Client: My target is a LuxR-family two-component transcriptional regulator from Verrucomicrobiota, possibly just one domain of it.

Target: MIKKRVMIVDDHPLVRERLAQIFNHEPDMEVCGEAEDAKQAMETIRLEAPDLVIVDITLKNSSGLDLIKSIRLHSETLPVLVLSMHEESLYAERVLRAGANGYITKHQQPAEVLTAVRRVLSGDVYVSDKMASEFLRSISTGVKSAPRSVDRLTDRELEVLELIGRGRTTREIATKLELGIATIDTYRARIKEKMDFNNASELLHFAIRWVQDRE

Starting binder, a 93-residue minibinder: GKARFAREVRRLLREFLRLVEEIRRAVARGMGGGESRRFEARLNESVRRAQALIREYLADPELDDPDLYLALRVLVAFAKQIAWELRERRARQ

Predicted structure:
């Protein structure tokens, strides 16, 4: 039996260990590599040529969304399954648009994780029934929301908005996303413009409420 | 052209979403095996139509609309999942 070779990208050693136990226990798959950040992940993908990559969207020192986009520049077909602590509704559509093939939460039982992996390996998209219905309905109508909708934000702008709402400083955001402070200021200005905010205080108050409402 | 393709994809999406609602209601009222098989056949037809549109999309660079392409792929996966659930439900009866 030829085993499918799975790679894990997550900066939490215990999460990687748990996932490796799950996958290596199965007769049809094995873990072929691990990485803690986007740079190491791309290096390992090139060296190991995995059949599937599991990506934590919330990497400590890297952007998981940027990693997905980098993988797609490298390979249009490499299956990518996103793993997240967050509820599906916050990021699922965006990771799919970035090129991921599925989205699961870290709370799911081993059987659910294995089901998702096998479906993504077979070429299917894996998301919840609720997310699938919501996405298909949105596309079927073609109607977009009002001007103050977060749907108008790019992936990077959304990441910045979330971090602002969680109380991170411009410097902390710049470090997290591996960008310059001036670049973060540019994103803040773009968010203000797209959301029609008049000042930084309105942006901050919106971001805090938005994060609280989605928790 | 591009406009026709988009209209056809959106029509399929709307028809599929109505089918999902019909199935949801039938499950709630105690759907029988014959009705379940007829729903599965309709799901399989939706999949075939979506796959044909995917082939058209991939063959024609002028149709470049990543949202429609993703929607077709999501429809295929969702329809297959529902069909599997219908088969499992019948097996338990």
């Amino acid at each position: 039996m030829i085993k499918k070779r799975v790679m894990i990208v997550d900066d939490h050693p215990l999460v990687r260990e748990r996932l490796a136990q799950i996958f290596n226990h199965e007769p049809d798959m094995e873990v072929c590599g691990e990485a803690e950040d986007a740079k190491q992940a791309m290096e390992t993908i090139r060296l190991e040529a995995p059949d599937l990559v599991i990506v934590d969207i919330t990497l400590k020192n890297s952007s998981g969304l940027d990693l997905i986009k980098s993988i797609r520049l490298h390979s249009e077909t490499l299956p990518v399954l996103v793993l997240s602590m967050h509820e599906e509704s916050l990021y699922a559509e965006r990771v799919l648009r970035a090129g991921a093939n599925g989205y699961i939460t870290k709370h799911q039982q081993p059987a659910e994780v294995l089901t998702a992996v096998r479906r993504v390996l077979s070429g299917d998209v894996y998301v919840s029934d609720k997310m699938a219905s919501e996405f298909l309905r949105s596309i079927s109508t073609g109607v977009k929301s009002a001007p103050r909708s977060v749907d108008r934000l790019t992936d990077r702008e959304l990441e910045v908005l979330e971090l602002i709402g969680r109380g991170r400083t411009t410097r902390e955001i710049a470090t997290k996303l591996e960008l310059g402070i001036a670049t973060i200021d540019t994103y803040r200005a773009r968010i203000k413009e797209k959301m029609d905010f008049n000042n930084a205080s309105e942006l901050l108050h919106f971001a805090i409420r938005w994060v609280q409402d989605r928790e | 052209g591009k406009a026709r393709f988009a209209r056809e994809v959106r029509r399929l999406l709307r028809e599929f979403l109505r089918l999902v609602e019909e199935i949801r209601r039938a499950v709630a009222r105690g759907m029988g095996g014959g009705e379940s098989r007829r729903f599965e056949a309709r799901l399989n037809e939706s999949v075939r139509r979506a796959q044909a549109l995917i082939r058209e999309y991939l063959a024609d660079p002028e149709l470049d609309d990543p949202d429609l392409y993703l929607a077709l792929r999501v429809l295929v996966a969702f329809a297959k999942q529902i069909a599997w659930e219908l088969r499992e439900r019948r097996a338990r009866q």

Where is the site?

Consultant: Binder helices 1 and 3 cover the target's helical stretch from Asp129 to Ser140, plus its Leu96, Arg97, Arg119 and a loop bearing Asp124 and Val125. None of these binders has been made or tested; structures and outcomes alike are predictions.

Client: Each round swaps binder residues in the parent sequence, the best so far. How does binding shift with alanine 71 to arginine, arginine 73 to leucine and phenylalanine 78 to lysine?

Consultant: It is predicted to shift sharply downward. Ala71 rests against target Ile139; arginine adds hydrogen bonds but brings positive charge near target Arg97. Leu73 keeps the contact with target Val125, and Lys78 pairs with target Asp129. Binder Arg10 loses target Ile139 and Ser140, so crowding at 71 may displace helix 1.

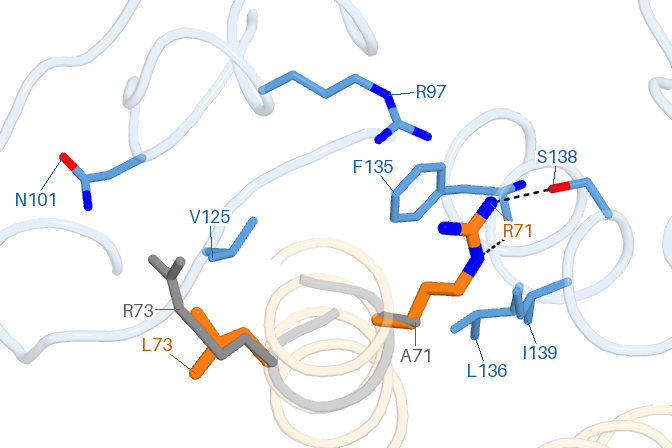
Alanine 71 to arginine and arginine 73 to leucine near target Arg97, Val125 and Ile139, with old side chains gray, new ones orange and target residues blue. These views use one predicted model apiece and draw its polar contacts as dashes; the discussion ignores those that don't recur across predictions.

Client: Would leucine 13 to phenylalanine, leucine 17 to glycine and phenylalanine 78 to methionine be a gain or a loss?

Consultant: A large predicted loss, with no reliable bound arrangement. The parent's leucines cover target Leu136, Arg137, Ile139 and Ser140, and its Phe78 lies over target Ala132. Glycine removes a hydrophobic side chain and can destabilize helices, but no swap can be singled out.

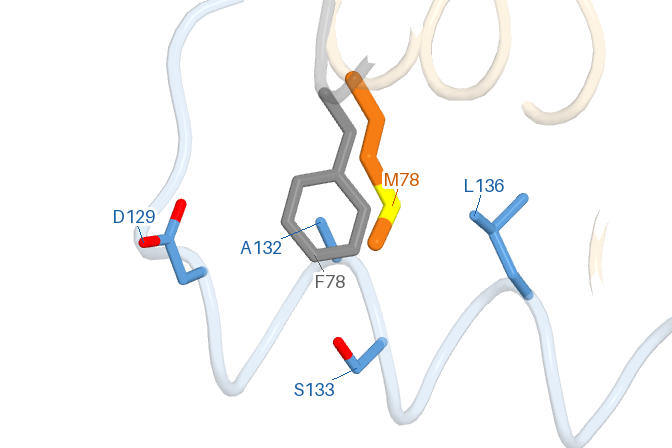
Phenylalanine 78 to methionine, with target Asp129, Ala132 and Ser133.

Client: What verdict would you give phenylalanine 16 to lysine, lysine 80 to glycine and glutamine 81 to glutamate?

Consultant: Unfavourable; predicted binding falls steeply. Position 16 gives up its hydrophobic contact with target Leu136, and 80 its salt bridge to target Asp124. Glu81 turns a hydrogen bond with target Arg119 into a salt bridge, but target Asp129 is close and may repel it.

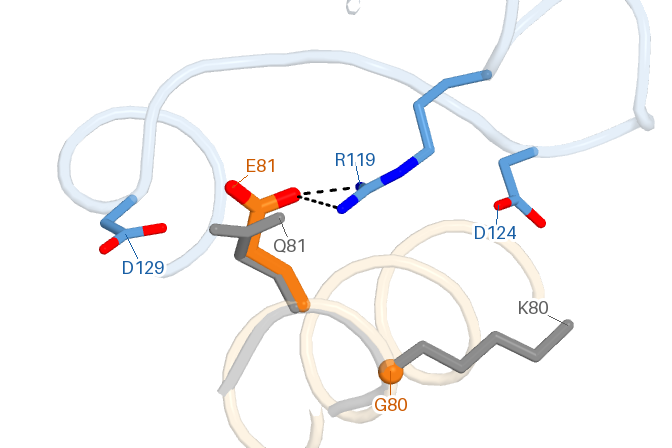
Glutamine 81 to glutamate and lysine 80 to glycine, with target Arg119, Asp124 and Asp129.

Client: Frankly, are arginine 10 to methionine, phenylalanine 16 to tyrosine and leucine 17 to glutamine bad news?

Consultant: Yes, predicted binding suffers badly, and the binder cannot be placed with confidence. Methionine cannot replace Arg10's side-chain hydrogen bond to the backbone of target Ile139, and both other swaps add polarity beside target Leu136. Which matters most is unclear.

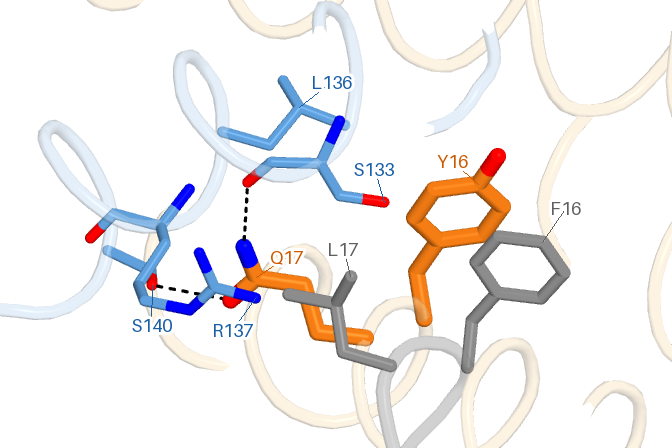
Leucine 17 to glutamine and phenylalanine 16 to tyrosine, with target Leu136 and Arg137.

Client: Do aspartate 67 to lysine, alanine 71 to isoleucine and glutamine 81 to aspartate improve complementarity?

Consultant: No, modelled binding worsens greatly. Asp67's salt bridge with target Arg97 becomes a meeting of positive charges. Ile71 reaches target Phe135 as well as Ile139, but binder Arg10 and Arg14 lose their hydrogen bonds to the target backbone. Asp81 pairs with target Arg119, uncomfortably near Asp129.

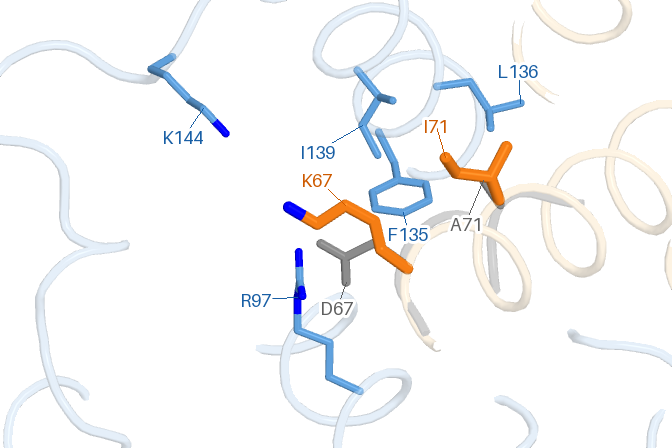
Aspartate 67 to lysine and alanine 71 to isoleucine, with target Arg97, Phe135 and Ile139.

Client: How does binding shift with leucine 13 to methionine, leucine 70 to phenylalanine and alanine 71 to lysine?

Consultant: Far downward in the prediction, leaving no trustworthy complex. In the parent, Leu70 nestles against target Leu96 and Phe135, while Leu13 and Ala71 flank target Ile139. The replacements may overfill this hydrophobic patch.

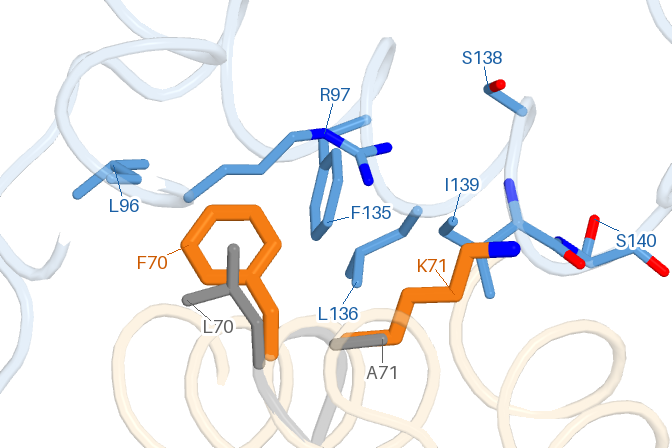
Leucine 70 to phenylalanine and alanine 71 to lysine, overlaid on the parent's pose, with target Leu96, Phe135 and Ile139.

Client: Is arginine 73 to tyrosine a gain or a loss?

Consultant: A predicted loss. Both side chains lean on target Val125, so the contacts don't explain it. Arginine's flexibility or charge may suit this spot better than a ring.

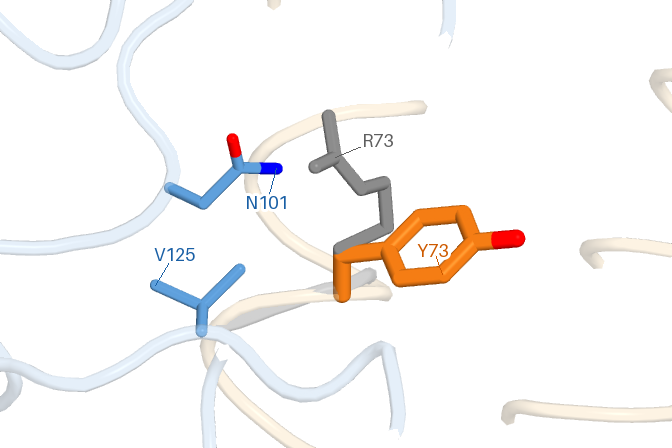
Arginine 73 to tyrosine, with target Asn101 and Val125.

Client: What is your verdict on alanine 77 to glycine?

Consultant: Favourable; predicted binding goes up, and Gly77 joins the parent sequence. Alanine presses against target Val125, whereas glycine only grazes target Arg119, Asp124 and Val125. Glycine usually costs helix stability, but removing the methyl group may let helix 3 settle more comfortably against the loop.

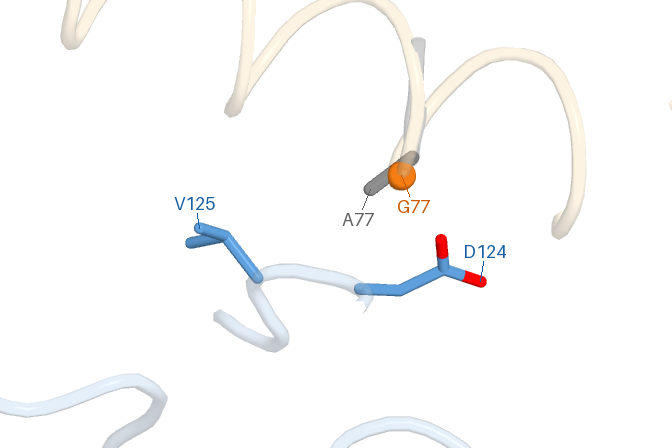
Alanine 77 to glycine, with target Asp124 and Val125.

Client: Are arginine 24 to glutamine, phenylalanine 78 to asparagine and tryptophan 84 to alanine bad news?

Consultant: No, the predicted news is neutral, so the parent stays. Position 24 loses a hydrogen bond to target Ser133, and 84 only brushes target Arg119 either way. Asn78 keeps target Ala132 and trades the ring's contact with Asp129 for a hydrogen bond, perhaps an even exchange.

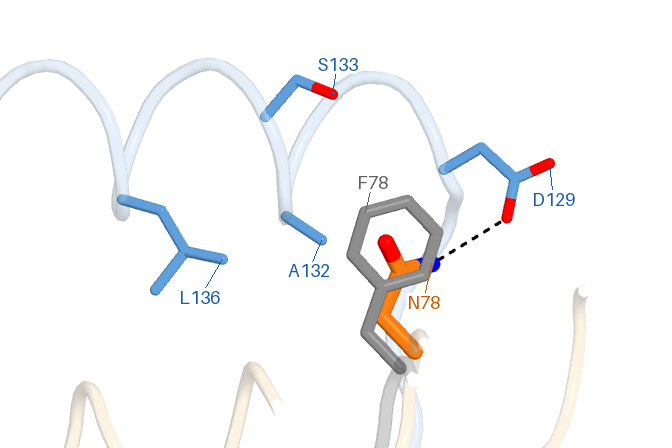
Phenylalanine 78 to asparagine, with target Asp129, Ala132 and Ser133.

Client: Do leucine 17 to isoleucine, arginine 73 to isoleucine and lysine 80 to methionine improve the fit?

Consultant: No, predicted binding is much worse. The isoleucines retain their target partners, Leu136 and Arg137 for 17 and Val125 for 73, and binder Glu21 gains a salt bridge to target Arg137. Met80, however, lets go of target Asp124. That may contribute, as may isoleucine's branching, which suits helices less well.

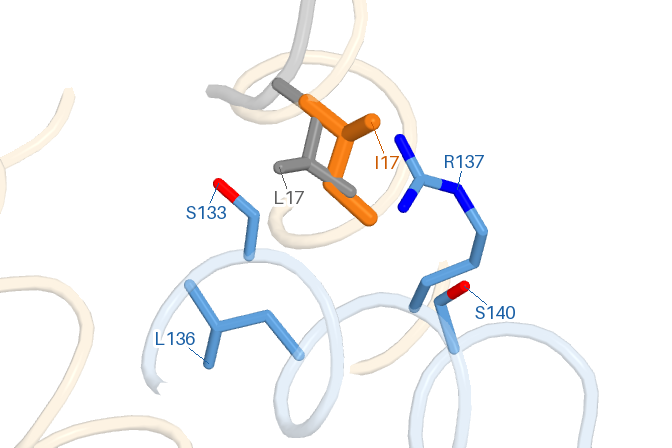
Leucine 17 to isoleucine, with target Leu136 and Arg137.

Client: How does binding shift with phenylalanine 78 to leucine, lysine 80 to glutamine and glutamine 81 to asparagine?

Consultant: It is expected to shift downward. Leu78 keeps target Asp129 and Ala132 but not Ser133, and Asn81 hydrogen-bonds to target Arg119 and Asp129. Gln80 scarcely reaches target Asp124, so the missing salt bridge is again a suspect.

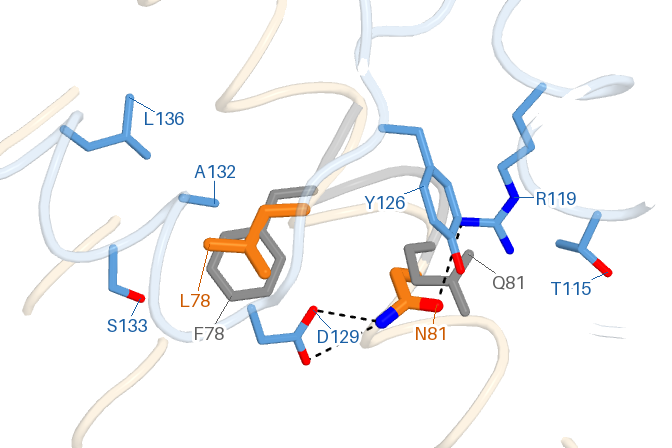
Phenylalanine 78 to leucine and glutamine 81 to asparagine, with target Arg119, Asp129 and Ala132.

Client: Would phenylalanine 78 to arginine be a gain or a loss?

Consultant: Neither, by prediction. Arginine still lies against target Asp129 and Ala132, loses Ser133 and adds a salt bridge to Asp129. The cost of shedding water from those charges may cancel the benefit.

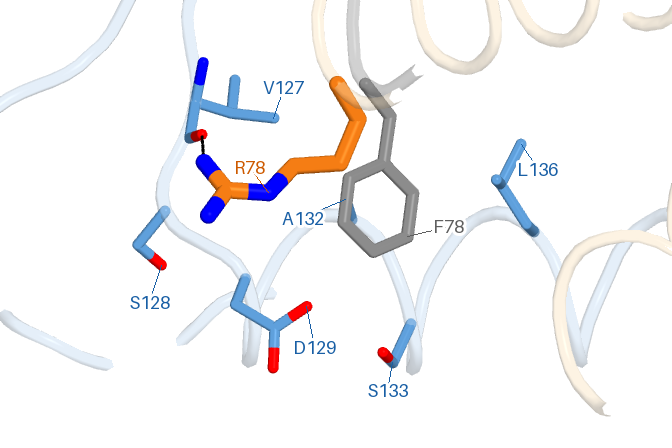
Phenylalanine 78 to arginine, with target Asp129, Ala132 and Ser133.

Client: What verdict does lysine 80 to tyrosine get?

Consultant: Unfavourable; computed binding goes down. The salt bridge to target Asp124 disappears, and tyrosine only skims that residue and target Arg119. Made alone, this swap is more direct evidence that engaging Asp124 matters.

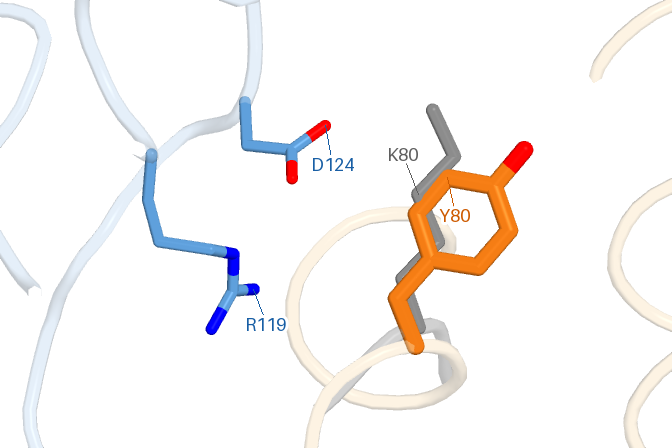
Lysine 80 to tyrosine, with target Arg119 and Asp124.

Client: Is tryptophan 84 to serine bad news?

Consultant: No, predicted binding is about the same. Both residues make only glancing contact with target Arg119, so the large ring apparently adds little.

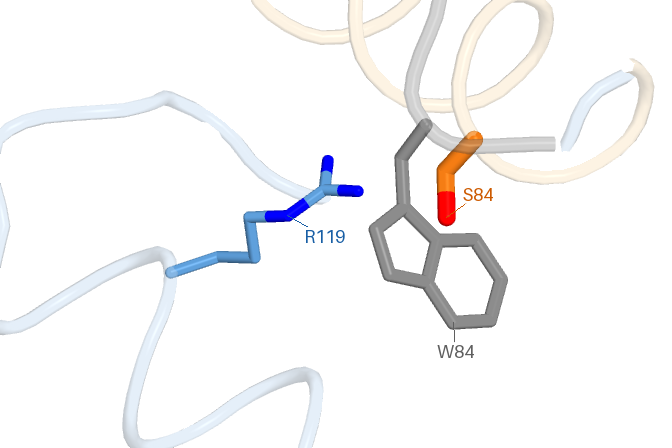
Tryptophan 84 to serine, with target Arg119.

Client: Does phenylalanine 78 to asparagine, on its own, improve complementarity?

Consultant: No, modelled binding is essentially unchanged, and the parent stays. Asparagine again gives up target Ser133, keeps Ala132 and hydrogen-bonds to Asp129. This partly polar patch seems not to need an aromatic partner.

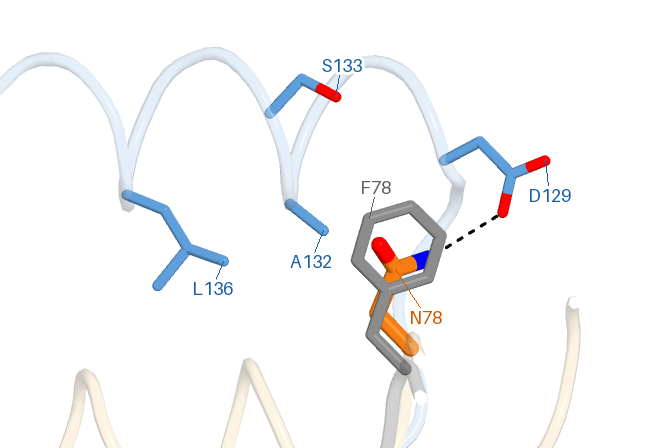
Phenylalanine 78 to asparagine, with target Asp129, Ala132 and Ser133.

Client: How does binding shift with phenylalanine 16 to tyrosine, phenylalanine 78 to asparagine and lysine 80 to histidine?

Consultant: It is predicted to shift upward, and all three enter the parent sequence. Tyr16 keeps a ring on target Leu136, and Asn78 hydrogen-bonds to target Asp129. His80 replaces the salt bridge with a hydrogen bond and close contact to target Asp124, while binder Gln81 gains target Tyr126. Since Asn78 alone is neutral, the gain probably involves Tyr16, His80 or the combination.

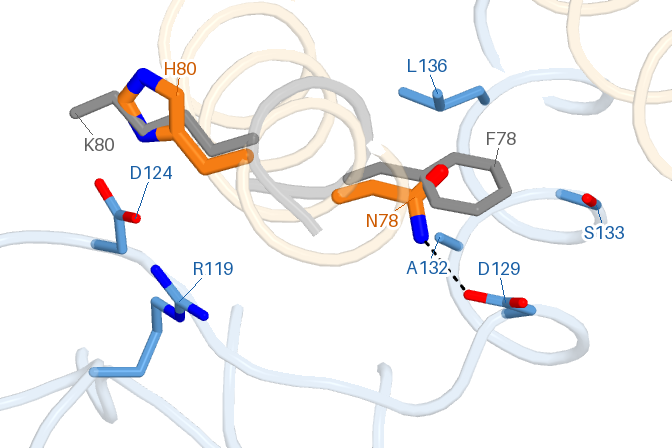
Phenylalanine 78 to asparagine and lysine 80 to histidine, with target Asp124, Asp129 and Ala132.

Client: Would leucine 13 to alanine, leucine 75 to histidine and glycine 77 to glutamate be a gain or a loss?

Consultant: A heavy predicted loss. Ala13 no longer covers target Ile139, while 75 stays marginal to target Leu136. Glu77 pairs with target Arg119 but pushes negative charge against target Asp124, and binder His80 loses its hold there. That fits a need for little bulk at 77, though the blame cannot be divided.

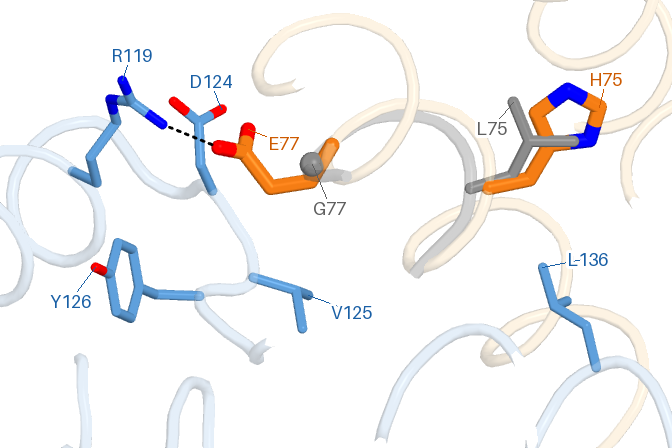
Glycine 77 to glutamate and leucine 75 to histidine, with target Arg119, Asp124, Val125 and Leu136.

Client: Which design is best overall?

Consultant: The one carrying Tyr16, Gly77, Asn78 and His80. It is predicted to bind far better than the start, with a confidently modelled interface.

Final binder: GKARFAREVRRLLREYLRLVEEIRRAVARGMGGGESRRFEARLNESVRRAQALIREYLADPELDDPDLYLALRVLVGNAHQIAWELRERRARQ

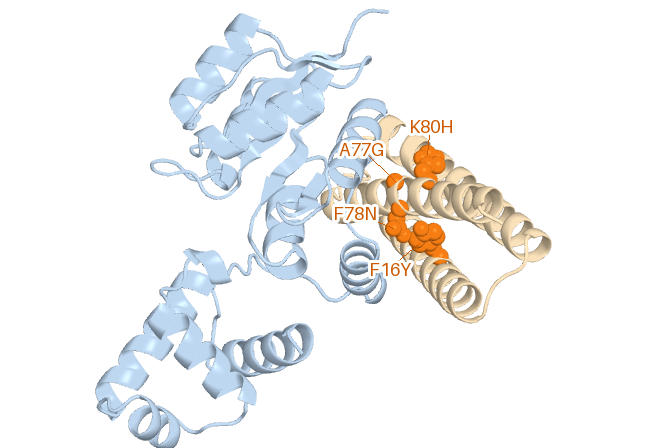
The final complex, target pale blue and binder pale orange, with side chains that differ from the start as orange spheres.

Client: So what does this target want?

Consultant: The predictions favor hydrophobic cover for target Leu96, Phe135, Leu136 and Ile139, supplied by binder Leu13, Leu17, Leu70, Val74, a small Ala71 and a ring at 16. Around it, binder Arg10 and Arg14 hydrogen-bond to the target backbone, Asp67 meets target Arg97, and Gln81 meets target Arg119. Most of these are inferred from contacts and grouped swaps.

At the target's loop, they favor arginine at binder position 73, glycine at 77 and a partner for Asp124 at 80, histidine or lysine. Position 78 accepts phenylalanine, asparagine or arginine, and 84 is permissive.

Avoid losing the contact with target Asp124 and, more tentatively, bulk at binder positions 71 or 77, positive charge near target Arg97, and acids at 77 or 81, where a salt bridge to target Arg119 comes with a like-charged neighbor.